Target, the phosphocarrier protein HPr from Clostridia: MVTEKITVLNPSGLHARPASNFVQTTGQFKSTVHFSKGGNIYNGKSILSVLSACVKYKDEIELQINGSDENKALDFISAAIKNGLGEEIKG

Starting design, a 71-residue minibinder: SHVSMREILRAFRNLARHLKAGRVKEGARLFKRKKREFSKRDAKAGMAMEIILELLASGEAEELIRFAENP

Backbone model:
């Protein structure tokens, strides 16, 4: 298992488009992908779970990735979040 | 009187079934009706379902089908 703490900088958080892009990205990997926010754990491969997390601008999440491709998955998914999941971010 | 994740998932899977069958207007109409019903009980559930409708309107029907099959 590998983990990383990331602050989400999308101005509207992980709403419709970035949430969809996130789940499409996580779905490319064999590893399980979860993230924690506010003491709760969410399934990063489930659009309903991601939306239910209500991740907002400047929320910190902790990615938790476990599986055969976990290192590749962490590198790719964390970069995708930091690059805004198809949106312009605010620093 | 909150709305459970299972209730939302059931409505979402029903939408996906209609999308697969090419019944986009019918599926969207039924899902909007459920969204209205759930919104009266749980505003967060209604917001999540509105986001699914936004994704459908933006042309992400195939993505939504995949998401509903692998929850």
């Amino acid at each position: 298992m590998v983990t990383e703490k990331i602050t989400v900088l999308n101005p509207s958080g992980l709403h419709a488009r970035p949430a969809s892009n996130f789940v499409q990205t996580t779905g490319q990997f064999k590893s399980t992908v979860h993230f924690s926010k506010g003491g709760n754990i969410y399934n990063g491969k489930s659009i309903l779970s991601v939306l239910s997390a209500c991740v907002k601008y400047k929320d910190e999440i902790e990615l938790q990735i476990n599986g055969s491709d976990e290192n590749k998955a962490l590198d790719f998914i964390s970069a995708a979040i930091k690059n805004g999941l198809g949106e312009e971010i605010k620093g | 009187s909150h709305v459970s994740m299972r209730e939302i998932l059931r409505a979402f899977r029903n939408l996906a079934r209609h999308l697969k069958a090419g019944r986009v207007k019918e599926g969207a109409r039924l899902f909007k009706r459920k969204k209205r019903e759930f919104s009266k009980r749980d505003a967060k559930a209604g917001m999540a379902m509105e986001i699914i409708l936004e994704l459908l309107a933006s042309g992400e029907a195939e993505e939504l089908i995949r998401f509903a099959e692998n929850p």

The site comprises two helical stretches of the target, one bearing A16, R17, S20, V23 and Q24 and the other I47, L48, S49, L51 and S52, together with loop residues H15, K45, S46 and C54. Binder helix 1 lies against target I47 and L48, helix 3 against A16, S20 and L51, and helix 4 against S20, V23, Q24 and I47. All structures and binding changes here are computed, and none is measured in the lab. Each variant is made from and compared with the template, the best design up to that point.

P71H replaces the binder's C-terminal proline, a loop residue that grazes target S46. The replacement is predicted to make the binder hold the target far less well. The variant has no reliable placement on the target, and so light an original contact does not explain the size of the loss.

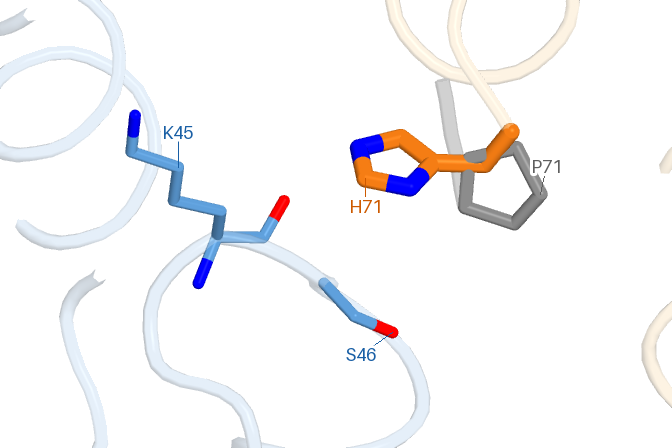
P71H, overlaid on the template's pose near target K45 and S46, with the old side chain gray, the new one orange and target residues blue. The close-ups each come from a single predicted structure, whose polar contacts are dashed; the text counts only contacts that most of the models share.

F67L changes a helix 4 residue that rests against target S20, V23, Q24 and I47. In the prediction, this variant looks like a far worse binder than the template. Its position on the target is uncertain. Leucine is hydrophobic too, but probably cannot span both target helices as the broad phenyl ring does.

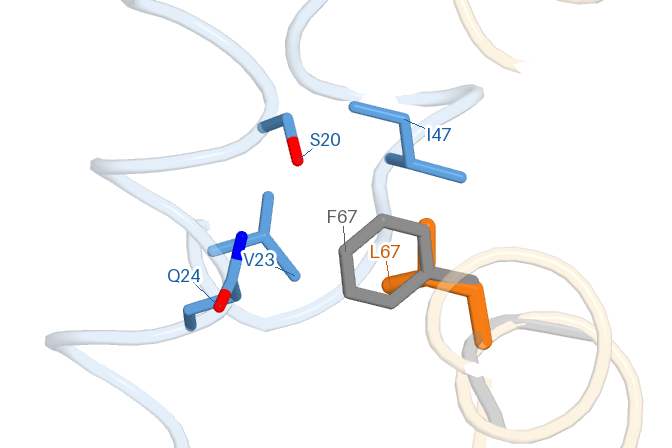
F67L, overlaid on the template's pose, with target S20, V23, Q24 and I47.

E60L removes a helix 4 glutamate that hydrogen-bonds to target S20. Predicted binding after E60L is much weaker, and no dependable bound arrangement emerges. Leucine cannot make that bond, although the cost may lie instead in placing a nonpolar group at a polar edge of the site.

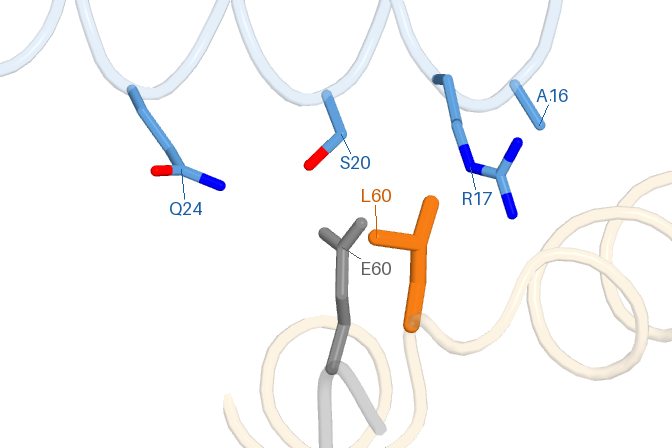
E60L with target A16, R17, S20 and Q24.

I52V shortens a helix 3 residue that has no consistent contact with the target. The model indicates that this greatly weakens the interface, and it cannot place the variant with confidence. Direct contacts offer no explanation, though the missing methyl group may matter to the binder's own packing.

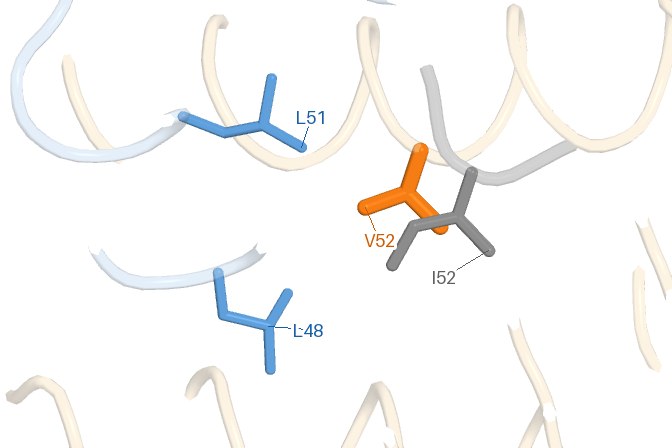
I52V with target L48 and L51.

L55K/E60K puts lysines in place of binder L55, which lies against target A16 and S20 from helix 3, and binder E60, the hydrogen-bond partner of S20. The result is expected to be a far poorer binder than the template. No clear binding mode is found. Added positive charge near target R17 and the loss of leucine packing are both plausible causes, and their effects cannot be separated here.

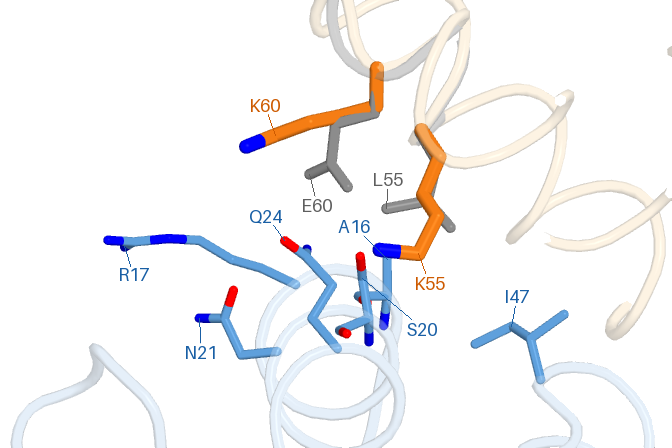
L55K/E60K, overlaid on the template's pose, with target residues including A16, R17 and S20.

I8L exchanges a helix 1 isoleucine, which leans on target L48, for its isomer. The prediction is that I8L strengthens binding, and this variant becomes the template. Binder L8 only brushes L48, but binder I52 now meets target I47 and L51. The benefit therefore seems indirect, perhaps because moving the side-chain branch lets helix 3 settle against the hydrophobic patch.

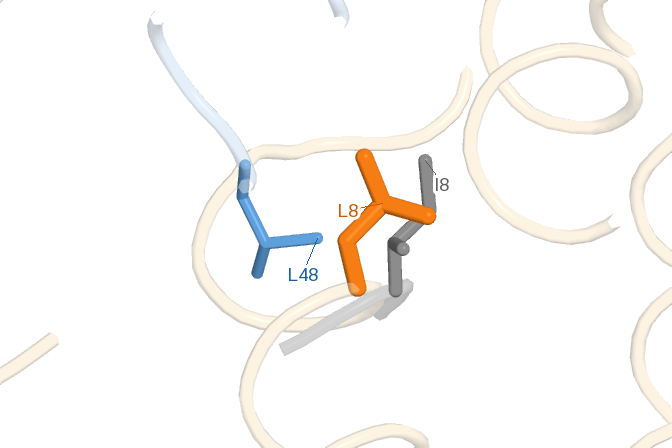
I8L beside target L48.

S58F/E60H alters binder S58, which skims target R17 from helix 3, along with binder E60, which bonds to target S20. The pair is predicted to make the design bind far worse. F58 lies against target A16, R17 and S20, while H60 hydrogen-bonds to S20 and reaches target I47. These contacts belong to a different pose, which suggests that the rings are accommodated only by displacing the binder from a better fit.

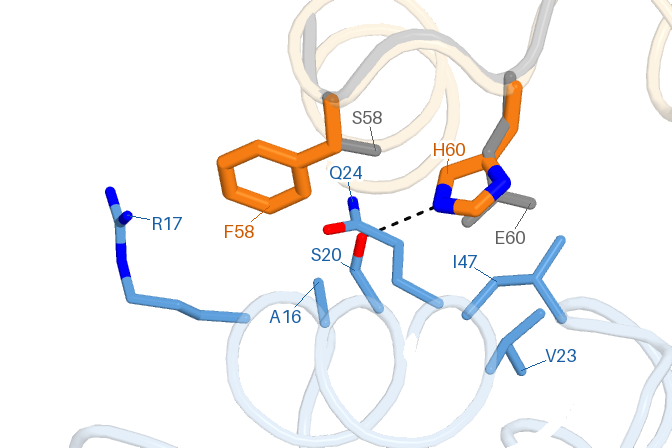
S58F/E60H, with the template overlaid on the variant's pose, near target A16, R17, S20 and I47.

F67H substitutes imidazole for the phenyl ring that covers target S20, V23, Q24 and I47. As modelled, the variant looks like a much worse binder than the template. H67 keeps V23 and I47 and hydrogen-bonds to S20, while binder E60 loses its own bond to S20. Binder I52 leaves target I47, although binder M5 and A48 gain target S49 and L51, respectively. Together with F67L, this suggests that the position needs both size and hydrophobicity.

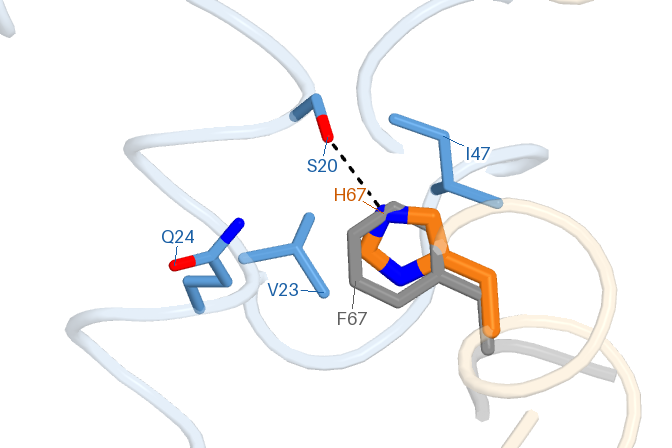
F67H among target S20, V23, Q24 and I47.

I51S places a small polar residue in helix 3, where isoleucine contacts target H15, A16 and L51. Computed binding after I51S is much stronger, and the replacement joins I8L in the template. Binder S51 hydrogen-bonds to the backbone of target A16 and still touches A16 and L51. Along the same helix, binder K44 gains target C54, binder A48 gains target L51, and binder E54 trades a hydrogen bond to target H15 for contact with A16. Binder I52 loses target I47. The smaller side chain probably lets the helix seat more closely, with the hydroxyl fixing its position.

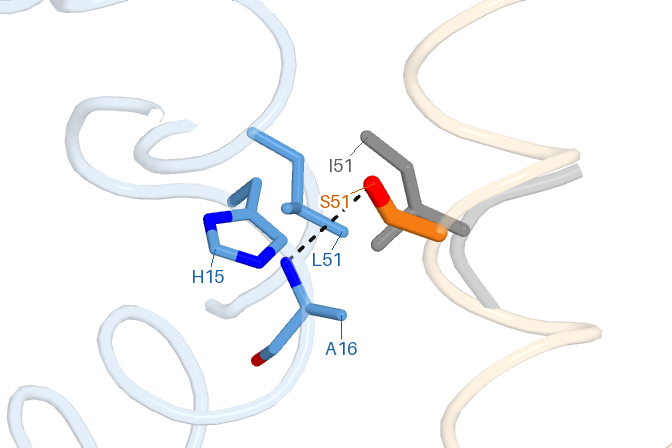
I51S with target H15, A16 and L51.

S58D changes a binder serine that, in this template, hydrogen-bonds to target R17. The model indicates an interface of about the same strength, and the replacement is not retained. D58 forms a salt bridge with R17. At the edge of an interface, such a pair may gain little more than it costs to strip water from the charges.

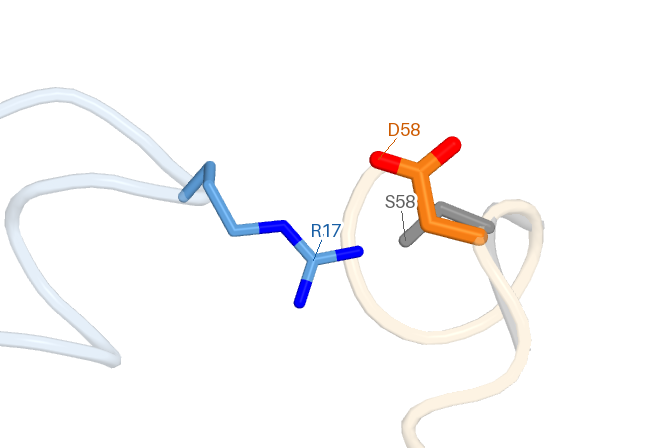
S58D beside target R17.

L55I introduces a β-branched isomer where binder L55 meets target A16 and S20. The variant is predicted to be on par with the template, which is kept. I55 holds both contacts, binder E63 rests against target Q24, and binder S58 touches target R17 without its hydrogen bond. Either aliphatic shape appears to cover this surface adequately.

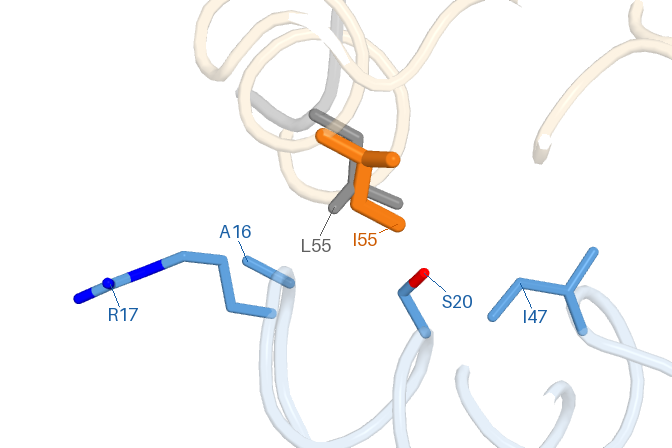
L55I with target A16, R17, S20 and I47.

S58A removes the hydroxyl through which binder S58 bonds to target R17. The expectation from the model is that binding is essentially unchanged, so the template stands. A58 makes no lasting target contact. Because serine, aspartate and alanine fare alike, the link to R17 probably contributes little.

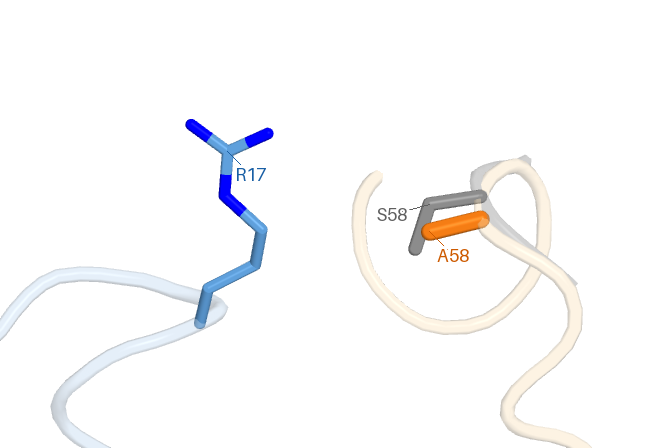
S58A beside target R17.

L9D puts a charge in helix 1, where leucine sits against target L48. The replacement is predicted to make little difference to binding and is not carried forward. D9 has only a glancing contact with L48. The position may be exposed enough for a carboxylate to stay hydrated while binder M5 and F12 cover the target leucine.

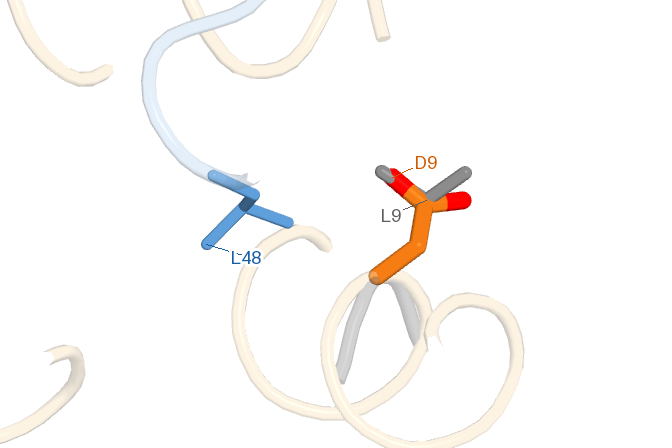
L9D beside target L48.

F12I/P71R changes binder F12, which lies across target I47 and L48 from helix 1, and binder P71, whose backbone now hydrogen-bonds to target S46. The modelled variant looks like a far worse binder than the template and has no well-defined position on the target. Isoleucine may leave the hydrophobic patch underfilled, or arginine may sit poorly near target K45. Neither replacement is tested alone.

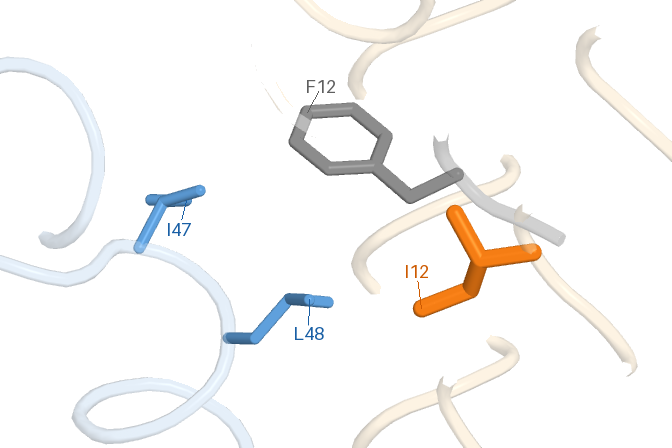
F12I, from the F12I/P71R variant, with target I47 and L48.

A61T enlarges a helix 4 residue that makes no regular contact with the target. Predicted binding after A61T is about the same, and the template is unchanged. T61 also stays clear of the target, which probably explains the tolerance. The bond between binder S58 and target R17 disappears without evident cost.

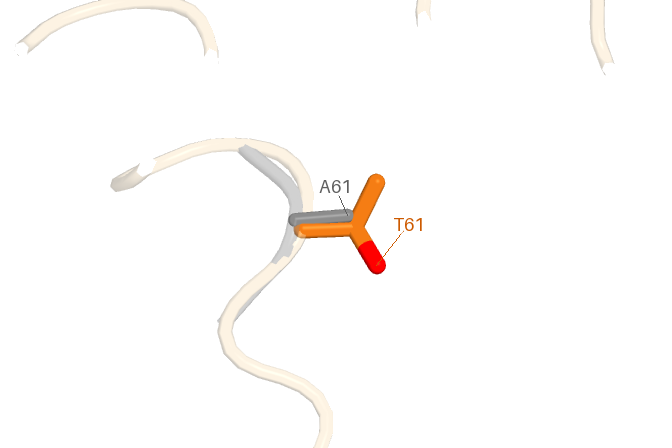
A61T in the binder, with no target residue near enough to be drawn.

P71N replaces the terminal proline, whose backbone bonds to target S46. The model leaves the interface about as strong as before, and proline stays in the template. N71 rests against S46, and the bond from binder S58 to target R17 is again lost. Proline is thus not essential here. The contrast with P71H could reflect either the bulkier histidine or the different template.

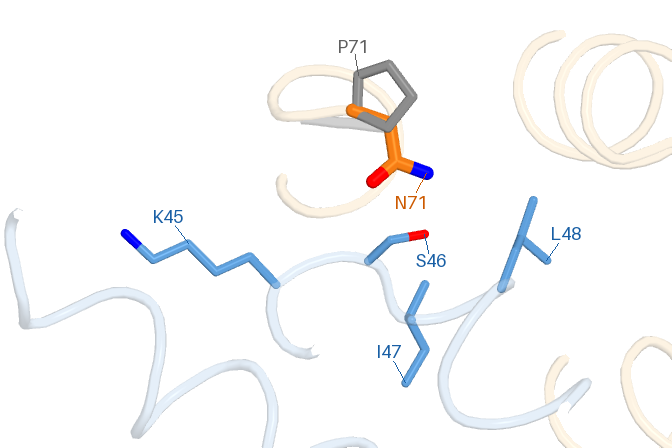
P71N with target K45, S46, I47 and L48.

L9I/E63T alters binder L9, which contacts target L48, and binder E63 in helix 4, which only just reaches target Q24. The prediction is that the pair strengthens binding, and both replacements enter the template. I9 keeps the L48 contact and T63 sits more firmly against Q24, while binder E60 loses its hydrogen bond to target S20. The compact branched side chains may fit these surfaces more snugly, but neither can be credited alone.

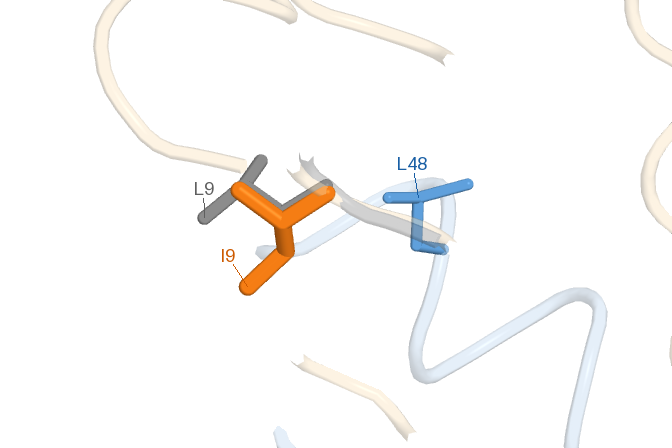
L9I, from the L9I/E63T variant, beside target L48.

S51I/I52W enlarges two neighbors in helix 3. Binder S51 bonds to the backbone of target A16 and touches target A16 and L51, and binder I52 also touches that leucine. The variant is expected to be a far poorer binder than the template, and its placement is unresolved. Isoleucine at position 51 undoes a favorable replacement, and tryptophan may add crowding, although its share is unknown.

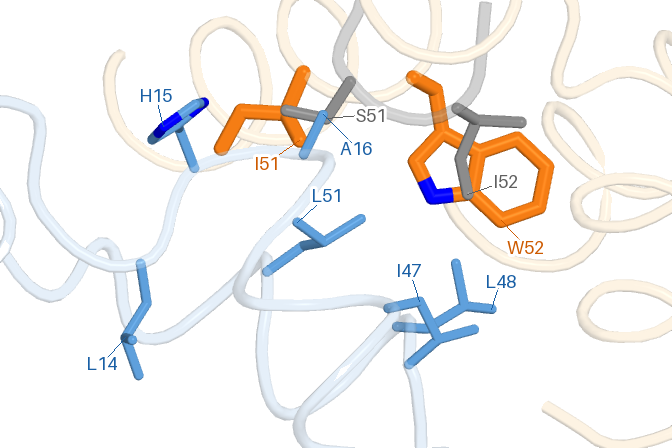
S51I/I52W with target residues including H15, A16, I47 and L51.

F12W expands the helix 1 ring that covers target I47 and L48. The replacement is predicted to make the design bind much worse. W12 keeps both contacts, binder L8 closes on L48, and the backbone of binder P71 hydrogen-bonds to the backbones of target I47 and L48. Binder I52, however, loses target L51. The larger ring may shift the binder enough to loosen helix 3, despite the added contacts.

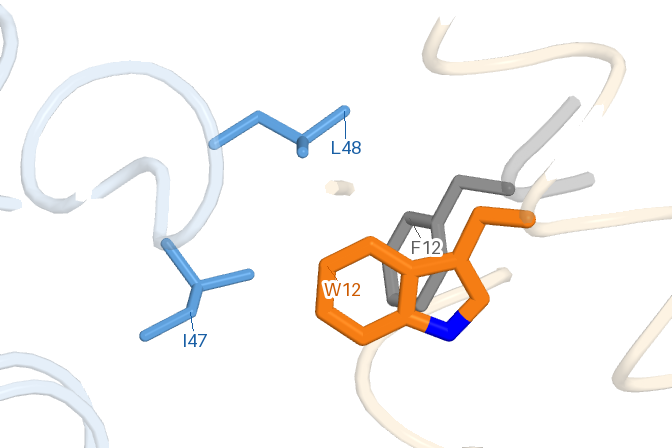
F12W with target I47 and L48.

The best design overall carries I8L/L9I/I51S/E63T. It is predicted to bind far better than the starting design, and its interface is modelled with confidence. Its sequence is: SHVSMRELIRAFRNLARHLKAGRVKEGARLFKRKKREFSKRDAKAGMAMESILELLASGEAETLIRFAENP

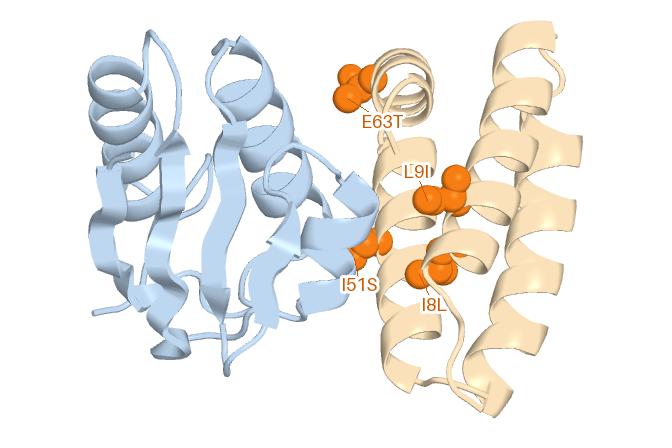
The final complex, with the target pale blue, the binder pale orange and the side chains that differ from the start as orange spheres.

The predictions favor a binder that covers the target's hydrophobic I47, L48 and L51 with closely sized side chains. Phenylalanine is preferred at binder position 12, over target I47 and L48, and at position 67, across target S20, V23, Q24 and I47. Binder M5 and I9 complete the cover of L48, and leucine is favored over isoleucine at position 8. In helix 3, the largest predicted gain comes from serine at position 51, which bonds to the backbone of target A16. It is accompanied by isoleucine at 52 and either leucine or isoleucine at 55. Threonine at 63, against target Q24, is favored in combination with I9.

Binder positions 9, 58, 61 and 71 tolerate at least some modest replacements, and a salt bridge to target R17 brings no predicted advantage. Binder E60 is best retained, even though its bond to target S20 appears dispensable. The predictions disfavor leucine or histidine at 67, tryptophan at 12, isoleucine at 51, valine at 52, leucine at 60 and histidine at 71, as well as paired lysines or paired rings near target R17 and S20. Added contacts alone are a poor guide, and they appear to help only when the binder's overall fit is preserved.